Fitting a nanobody to the helical face of a B12-binding domain

A helical surface that mixes hydrophobic and charged side chains poses a twofold chemical problem. A binder has to cover the nonpolar groups without crowding them, while compensating any charge that it shields from water. The target here, a B12-binding domain-containing protein from Desulfosporosinus, presents such a surface.

The target sequence is: MSNYYEEISQNVITGQLDRVTQLTQQAIDAGNDPVEIINQGLILGMSVVGARFKSGQMFVPEVLMSARSMTAGMDMVKPLILSEDIPS

The starting nanobody sequence is: QVQLVESGGGLVQAEGSLRLSCLVSGDVSSILLIGWYRQAPGKQREFVARILIMDLIDYADSVRGRFTISKDNSKKTLYLQMGSLQPEDTAVYYCRLESKGDYWGQGTQVTVSS

Co-folded model of the target and the binder:
Amino acid sequence: MSNYYEEISQNVITGQLDRVTQLTQQAIDAGNDPVEIINQGLILGMSVVGARFKSGQMFVPEVLMSARSMTAGMDMVKPLILSEDIPS
Amino acid sequence: QVQLVESGGGLVQAEGSLRLSCLVSGDVSSILLIGWYRQAPGKQREFVARILIMDLIDYADSVRGRFTISKDNSKKTLYLQMGSLQPEDTAVYYCRLESKGDYWGQGTQVTVSS
Repeated sequence: MSNYYEEISQNVITGQLDRVTQLTQQAIDAGNDPVEIINQGLILGMSVVGARFKSGQMFVPEVLMSARSMTAGMDMVKPLILSEDIPS
Repeated sequence: QVQLVESGGGLVQAEGSLRLSCLVSGDVSSILLIGWYRQAPGKQREFVARILIMDLIDYADSVRGRFTISKDNSKKTLYLQMGSLQPEDTAVYYCRLESKGDYWGQGTQVTVSS
């Protein structure tokens, strides 16, 4: 079975918006926990981006592409949780 | 729609301080960045400070160490604390928010006298 979380994180890091949405939908369809998709896929990827930005290894244009990719995935998953706690 | 309203500008002597506020209203889901830009007379608008997603903070070199950007989510307000002000900081300061759209406030005038 594919590790959706690792693939989602890598595509957030590289700013691959279409791949993030495709993988996020696949993870949802496979029955993965929405909170885990957010925490272990989307947020984890963006935390790597944040660390690279702070160390000067990524710059704002790339950071924004990663942020857009993460946000696209979040928009797909958040409705599945609604009033549950969602990491931000 | 998103609306941005700046306040806190004014006249201040060199080496003085001011705090700018930007009140955000409307649908603010999925914010990518929120920040401050400024435009001095006869110059192009330039970046000052911004908060990106995950609370990543970026400053222009000319203000680093003197200005502090912050936000209070409960008040829907972005702040710019400006210290050690110099005449070259004189400008109209604008609040900007990028989400699904790109939104700007009307601006607030900051004038630093010598």

All structures described here are modeled, and every effect on binding is a prediction drawn from them. Residues are numbered sequentially along each chain, without an antibody numbering scheme.

At the start, the nanobody's CDR2 residues R50, I53, M54, L56 and D58 cover a patch formed by target M46, G50, F53, V60, A67 and M70. In CDR1, L32 rests on target A67 and R68, and L33 on target L64. E98 in CDR3 forms a salt bridge with target R68. Each variant is made from, and compared with, the best design so far, called the working design.

L52V, in CDR2, is predicted to impair binding. The leucine only grazes target V60, V63 and L64. Valine settles against L64, but nanobody L33 loses its contact with that residue and nanobody R50 leaves target V60. The shorter side chain may offer too little in return, and the starting design is retained.

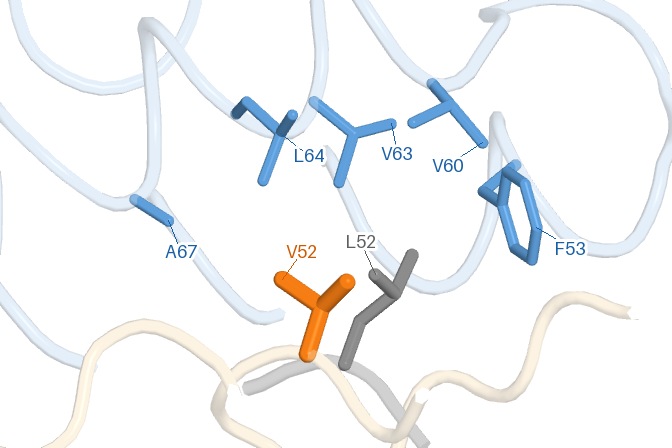
L52V with target F53, V60, V63, L64 and A67, showing the old side chain in gray, the new one in orange and target residues in blue. These views use one predicted model apiece and draw its polar contacts as dashes; the text counts only contacts that most of the models share.

R50V is predicted to bind far worse. The CDR2 arginine lies against target V60, whereas the valine variant cannot be placed reliably on the target. Arginine's length may matter to the interface or to the loop itself, but there are no dependable new contacts to test this.

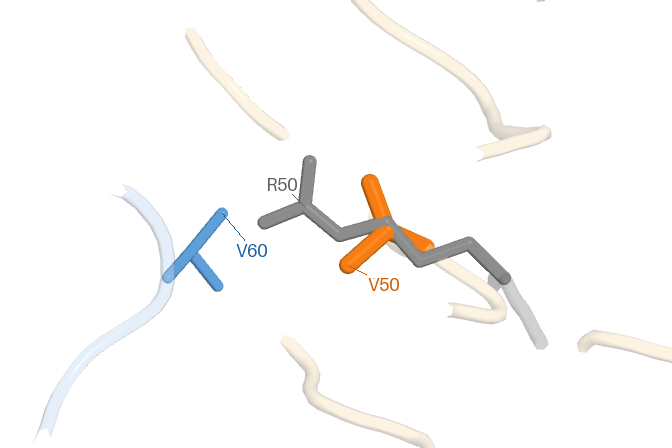
R50V shown with target V60.

D58E, also in CDR2, is predicted to impair binding severely. Aspartate contacts target F53 and V60, and with glutamate no convincing complex emerges. Since the charge is unchanged, the extra methylene group is the likely difficulty.

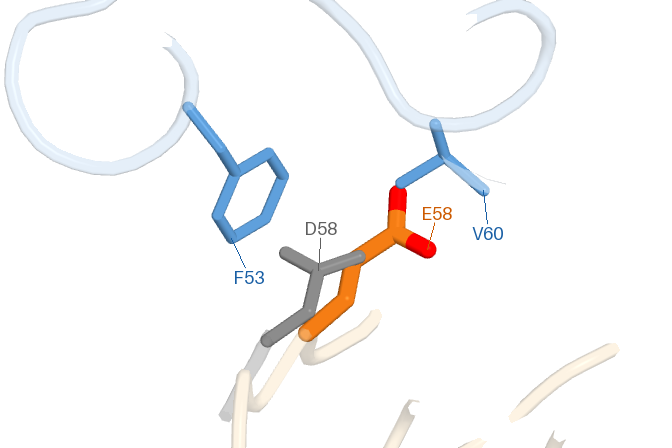
D58E shown with target F53 and V60.

The double mutation L52I+D102E is predicted to improve binding and becomes the working design. Isoleucine turns the leucine's glancing contacts into firm packing against target L64, while CDR3 position 102 has no persistent target contact with either acid. Meanwhile, nanobody L33, R50 and D58 lose contact with target L64, V60 and F53, respectively. The contacts suggest a role for I52, but this variant does not separate the two mutations.

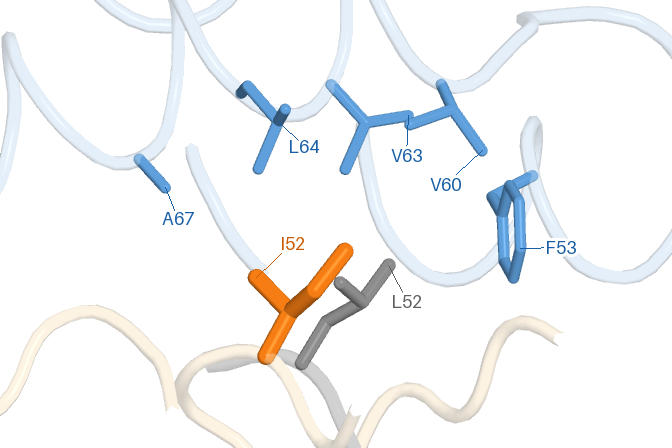
L52I shown with target F53, V60, V63, L64 and A67.

With I52K, the nanobody is predicted to bind much worse. Isoleucine sits against target L64, and its replacement leaves the binding mode unresolved. A plausible cause is the cost of stripping water from a charged amine among nonpolar side chains.

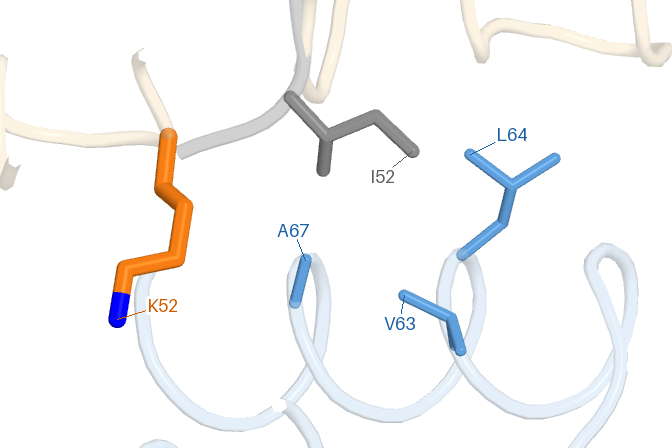
I52K shown with target V63, L64 and A67.

L32S+E98W is predicted to impair binding greatly. It removes both the leucine covering target A67 and R68 and the glutamate paired with R68, and no trustworthy arrangement remains. Disrupting two partners of one arginine could explain this, although either mutation might be chiefly responsible.

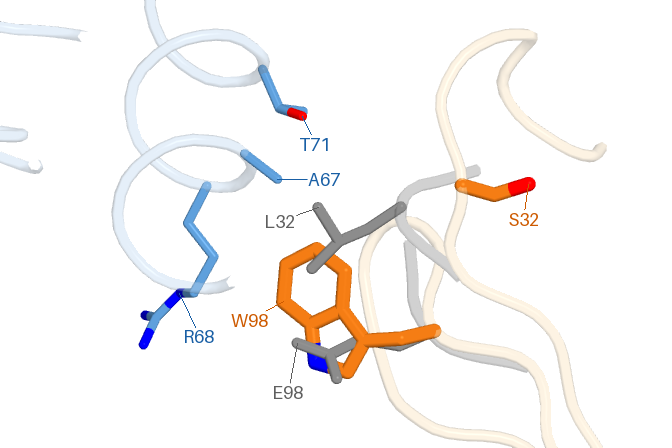
L32S+E98W shown with target A67, R68 and T71.

I53A is predicted to bind better and is carried forward. The CDR2 isoleucine presses against target A67 and M70, whereas alanine only brushes these residues and M46. In CDR1, however, S30 gains a contact with target T71 and a backbone hydrogen bond to target D75. Removing bulk from one loop appears to let its neighbor settle onto the helix, so a local loss of contact can benefit the interface as a whole.

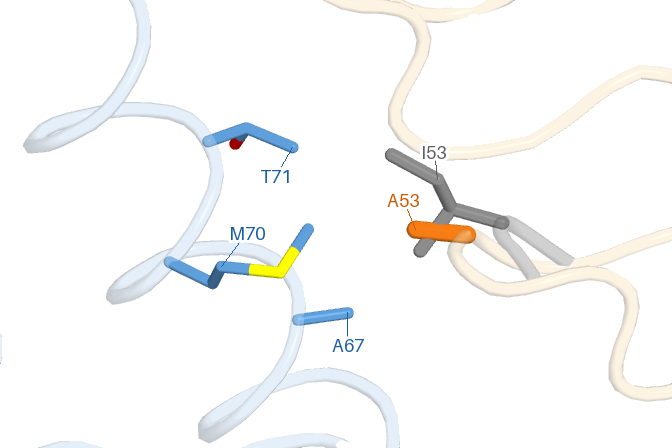
I53A shown with target A67, M70 and T71.

L32F is predicted to impair binding. Leucine fits against target A67 and R68, but phenylalanine merely skims T71. Nanobody S30 also loses its contact with target T71, although nanobody A53 gains one with target M46. The larger, rigid ring seems a poor match for the space that leucine occupies.

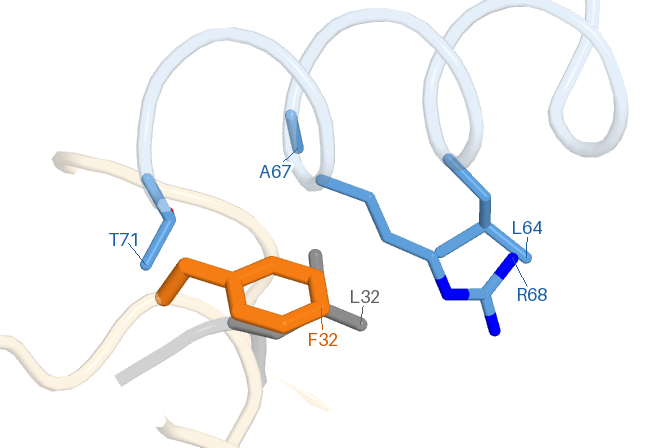
L32F shown with target L64, A67, R68 and T71.

The E98Q variant is predicted to bind worse. Glutamine has nearly the shape of glutamate but no charge, and the salt bridge to target R68 disappears with no lasting contact in its place. Target M46 also exchanges nanobody M54 for A53 as its partner. This single mutation suggests that the negative charge at position 98 contributes in its own right.

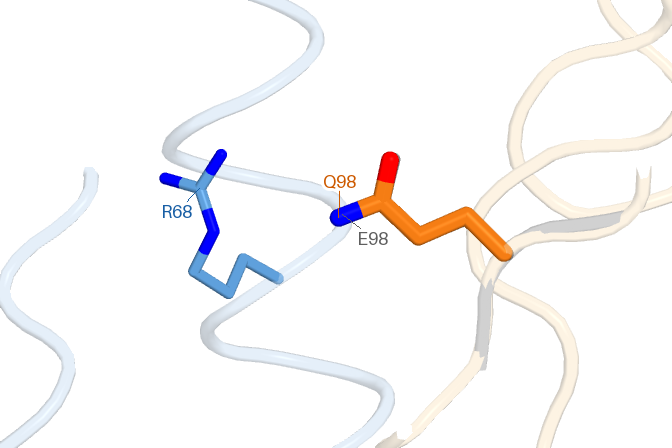
E98Q shown with target R68.

In CDR1, S29E is predicted to impair binding. Serine lightly touches target D75, while glutamate finds no stable partner, and neighboring S30 loses both its contact with target T71 and its backbone hydrogen bond to D75. Repulsion between the two carboxylates may push the loop away.

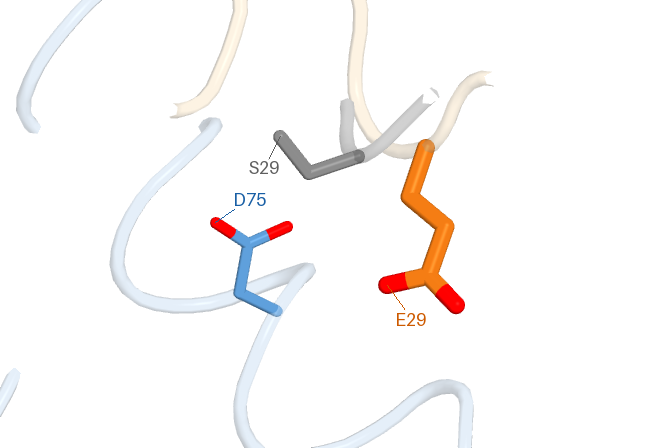
S29E shown with target D75.

I52V is predicted to bind far worse. In the current working design, isoleucine spans target V63 and L64. Valine keeps only L64, and nanobody S30 loses its packing with target T71 and its backbone bond to D75. Both side chains are beta-branched, so reach is the likely difference, consistent with the earlier result for L52V.

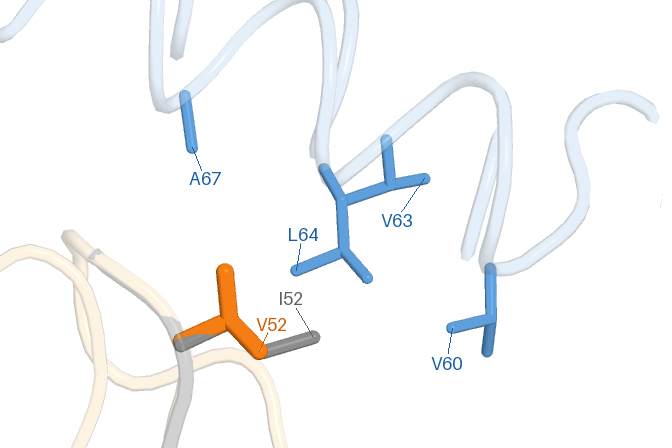
I52V shown with target V60, V63, L64 and A67.

At the same position, I52W is predicted to impair binding sharply. The isoleucine's fit against target V63 and L64 gives way to a complex too uncertain to interpret. Tryptophan is probably too large, which, together with the valine and lysine variants, points to a site that selects for both size and nonpolar character.

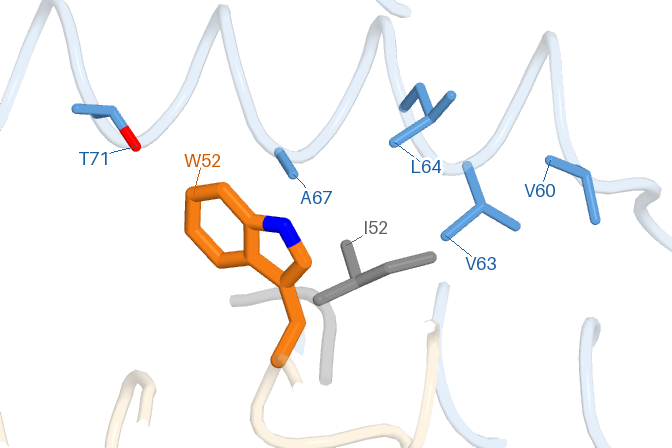
I52W shown with target V60, V63, L64, A67 and T71.

L56F+K100R is predicted to bind worse. In CDR2, phenylalanine keeps the leucine's contacts with target G50 and F53 and adds M46, V49 and V63. In CDR3, arginine lies against target D75 as lysine does and adds a salt bridge to it. These apparently favorable contacts do not explain the outcome, and neither mutation can be blamed alone.

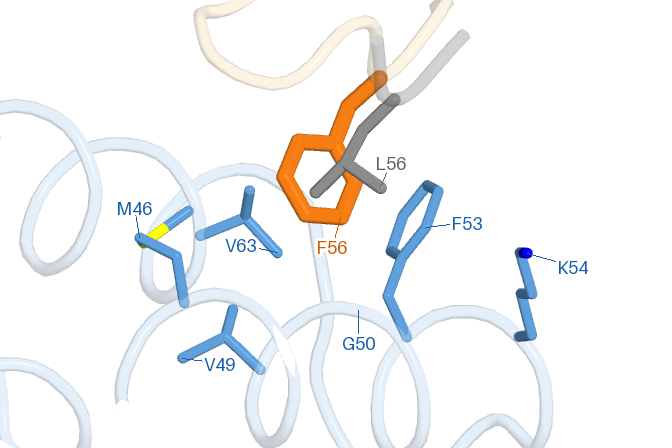
L56F shown with target M46, V49, G50, F53, K54 and V63.

S30I is predicted to leave binding about the same. Serine contacts target T71 and hydrogen-bonds to D75, whereas isoleucine lies across target T71, M74 and K78 without those bonds. The added nonpolar contact seems roughly to offset the lost polar interactions, and the working design keeps serine.

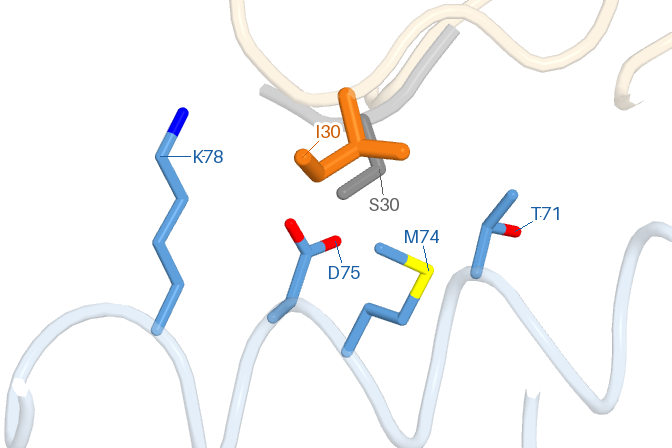
S30I shown with target T71, M74, D75 and K78.

For I57L, in CDR2, predicted binding is essentially unchanged. Either isomer makes only marginal contact with target F53, and nanobody M54 loses its contact with target M46 at no evident cost. The mutation is not adopted.

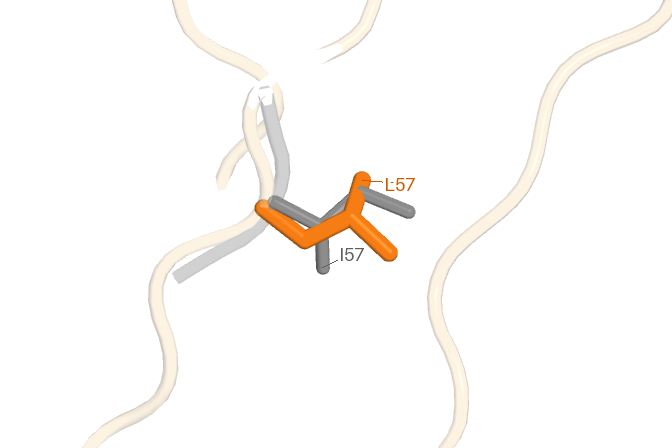
I57L, with no target residue near enough to be drawn.

A53K is predicted to impair binding. In place of alanine's faint contacts with target M46, A67 and M70, lysine rests on M70 and brings its positive charge close to target K78. Nanobody S30 loses the T71 contact and D75 backbone bond that appear with I53A. Restored bulk and charge repulsion may both contribute.

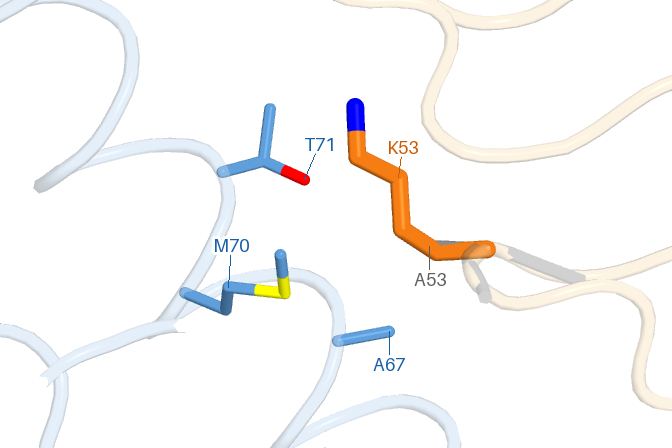
A53K shown with target A67, M70 and T71.

D58E, now made in the current working design, is predicted to bind worse. Both acids contact target V60, so the contacts offer no explanation. The penalty is smaller than in the starting design, but aspartate is preferred in both backgrounds.

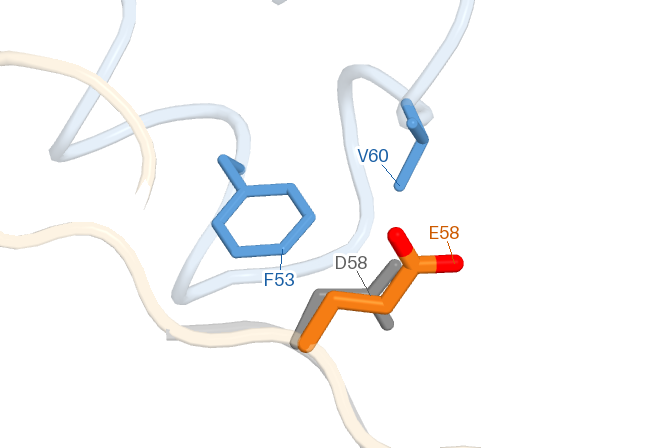
D58E shown with target F53 and V60.

I57E is predicted to improve binding and enters the working design. Glutamate, like isoleucine, scarcely reaches target F53. Elsewhere, nanobody A53 replaces M54 against target M46, but the same exchange accompanies the unfavorable E98Q, so it does not account for the gain by itself. A charged side chain may simply suit this peripheral position better than a hydrophobic one.

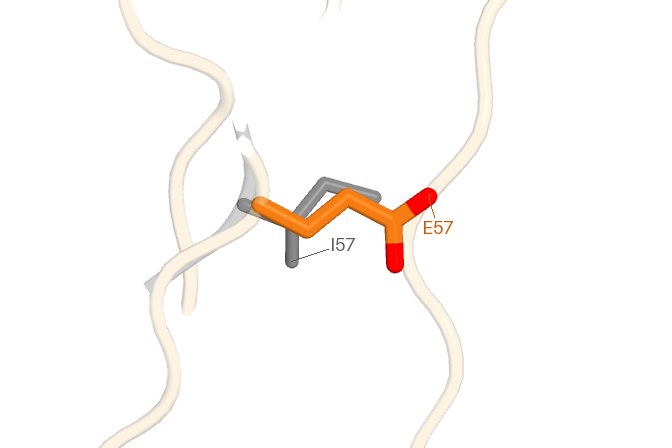
I57E, with no target residue near enough to be drawn.

The best design overall carries L52I+I53A+I57E+D102E. It is predicted to bind far better than the starting nanobody, and its interface is modeled with confidence.

Its sequence is: QVQLVESGGGLVQAEGSLRLSCLVSGDVSSILLIGWYRQAPGKQREFVARIIAMDLEDYADSVRGRFTISKDNSKKTLYLQMGSLQPEDTAVYYCRLESKGEYWGQGTQVTVSS

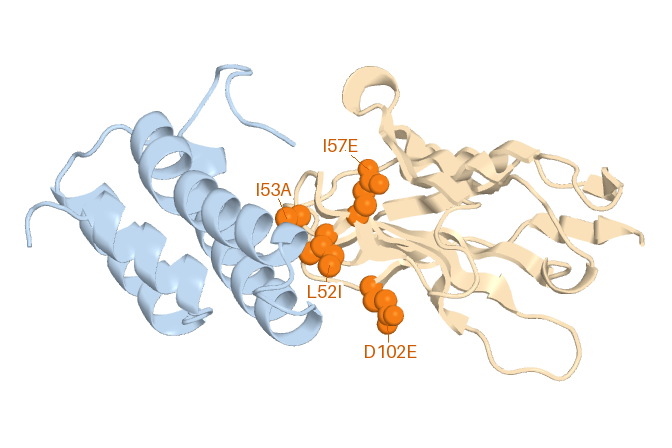
The whole final complex, with the target in pale blue, the nanobody in pale orange and the side chains that differ from the start as orange spheres.

For this target, the predictions favor a binder that covers the hydrophobic patch with nonpolar side chains of moderate size. Nanobody I52 meets target V63 and L64, L32 meets target A67 and R68, M54 meets target M70, and L56 meets target G50 and F53. Position 53 does best when small, with alanine lying against target M46 and apparently leaving room for CDR1 to approach.

Around this core, the predictions favor a negative charge at nanobody position 98 to pair with target R68. Nanobody S30 contacts target T71 and hydrogen-bonds to D75 and K78, although isoleucine serves about as well there, and nanobody K100 rests against target D75. Within CDR2, glutamate is preferred at position 57, and R50 and D58 fare better than the replacements tried, even though none of the three is among the main final contacts. The changes to avoid in the binder, on these predictions, are a shorter, much larger or positively charged residue at 52, bulk or positive charge at 53, phenylalanine at 32, loss of the charge at 98, and an acid at 29 near target D75.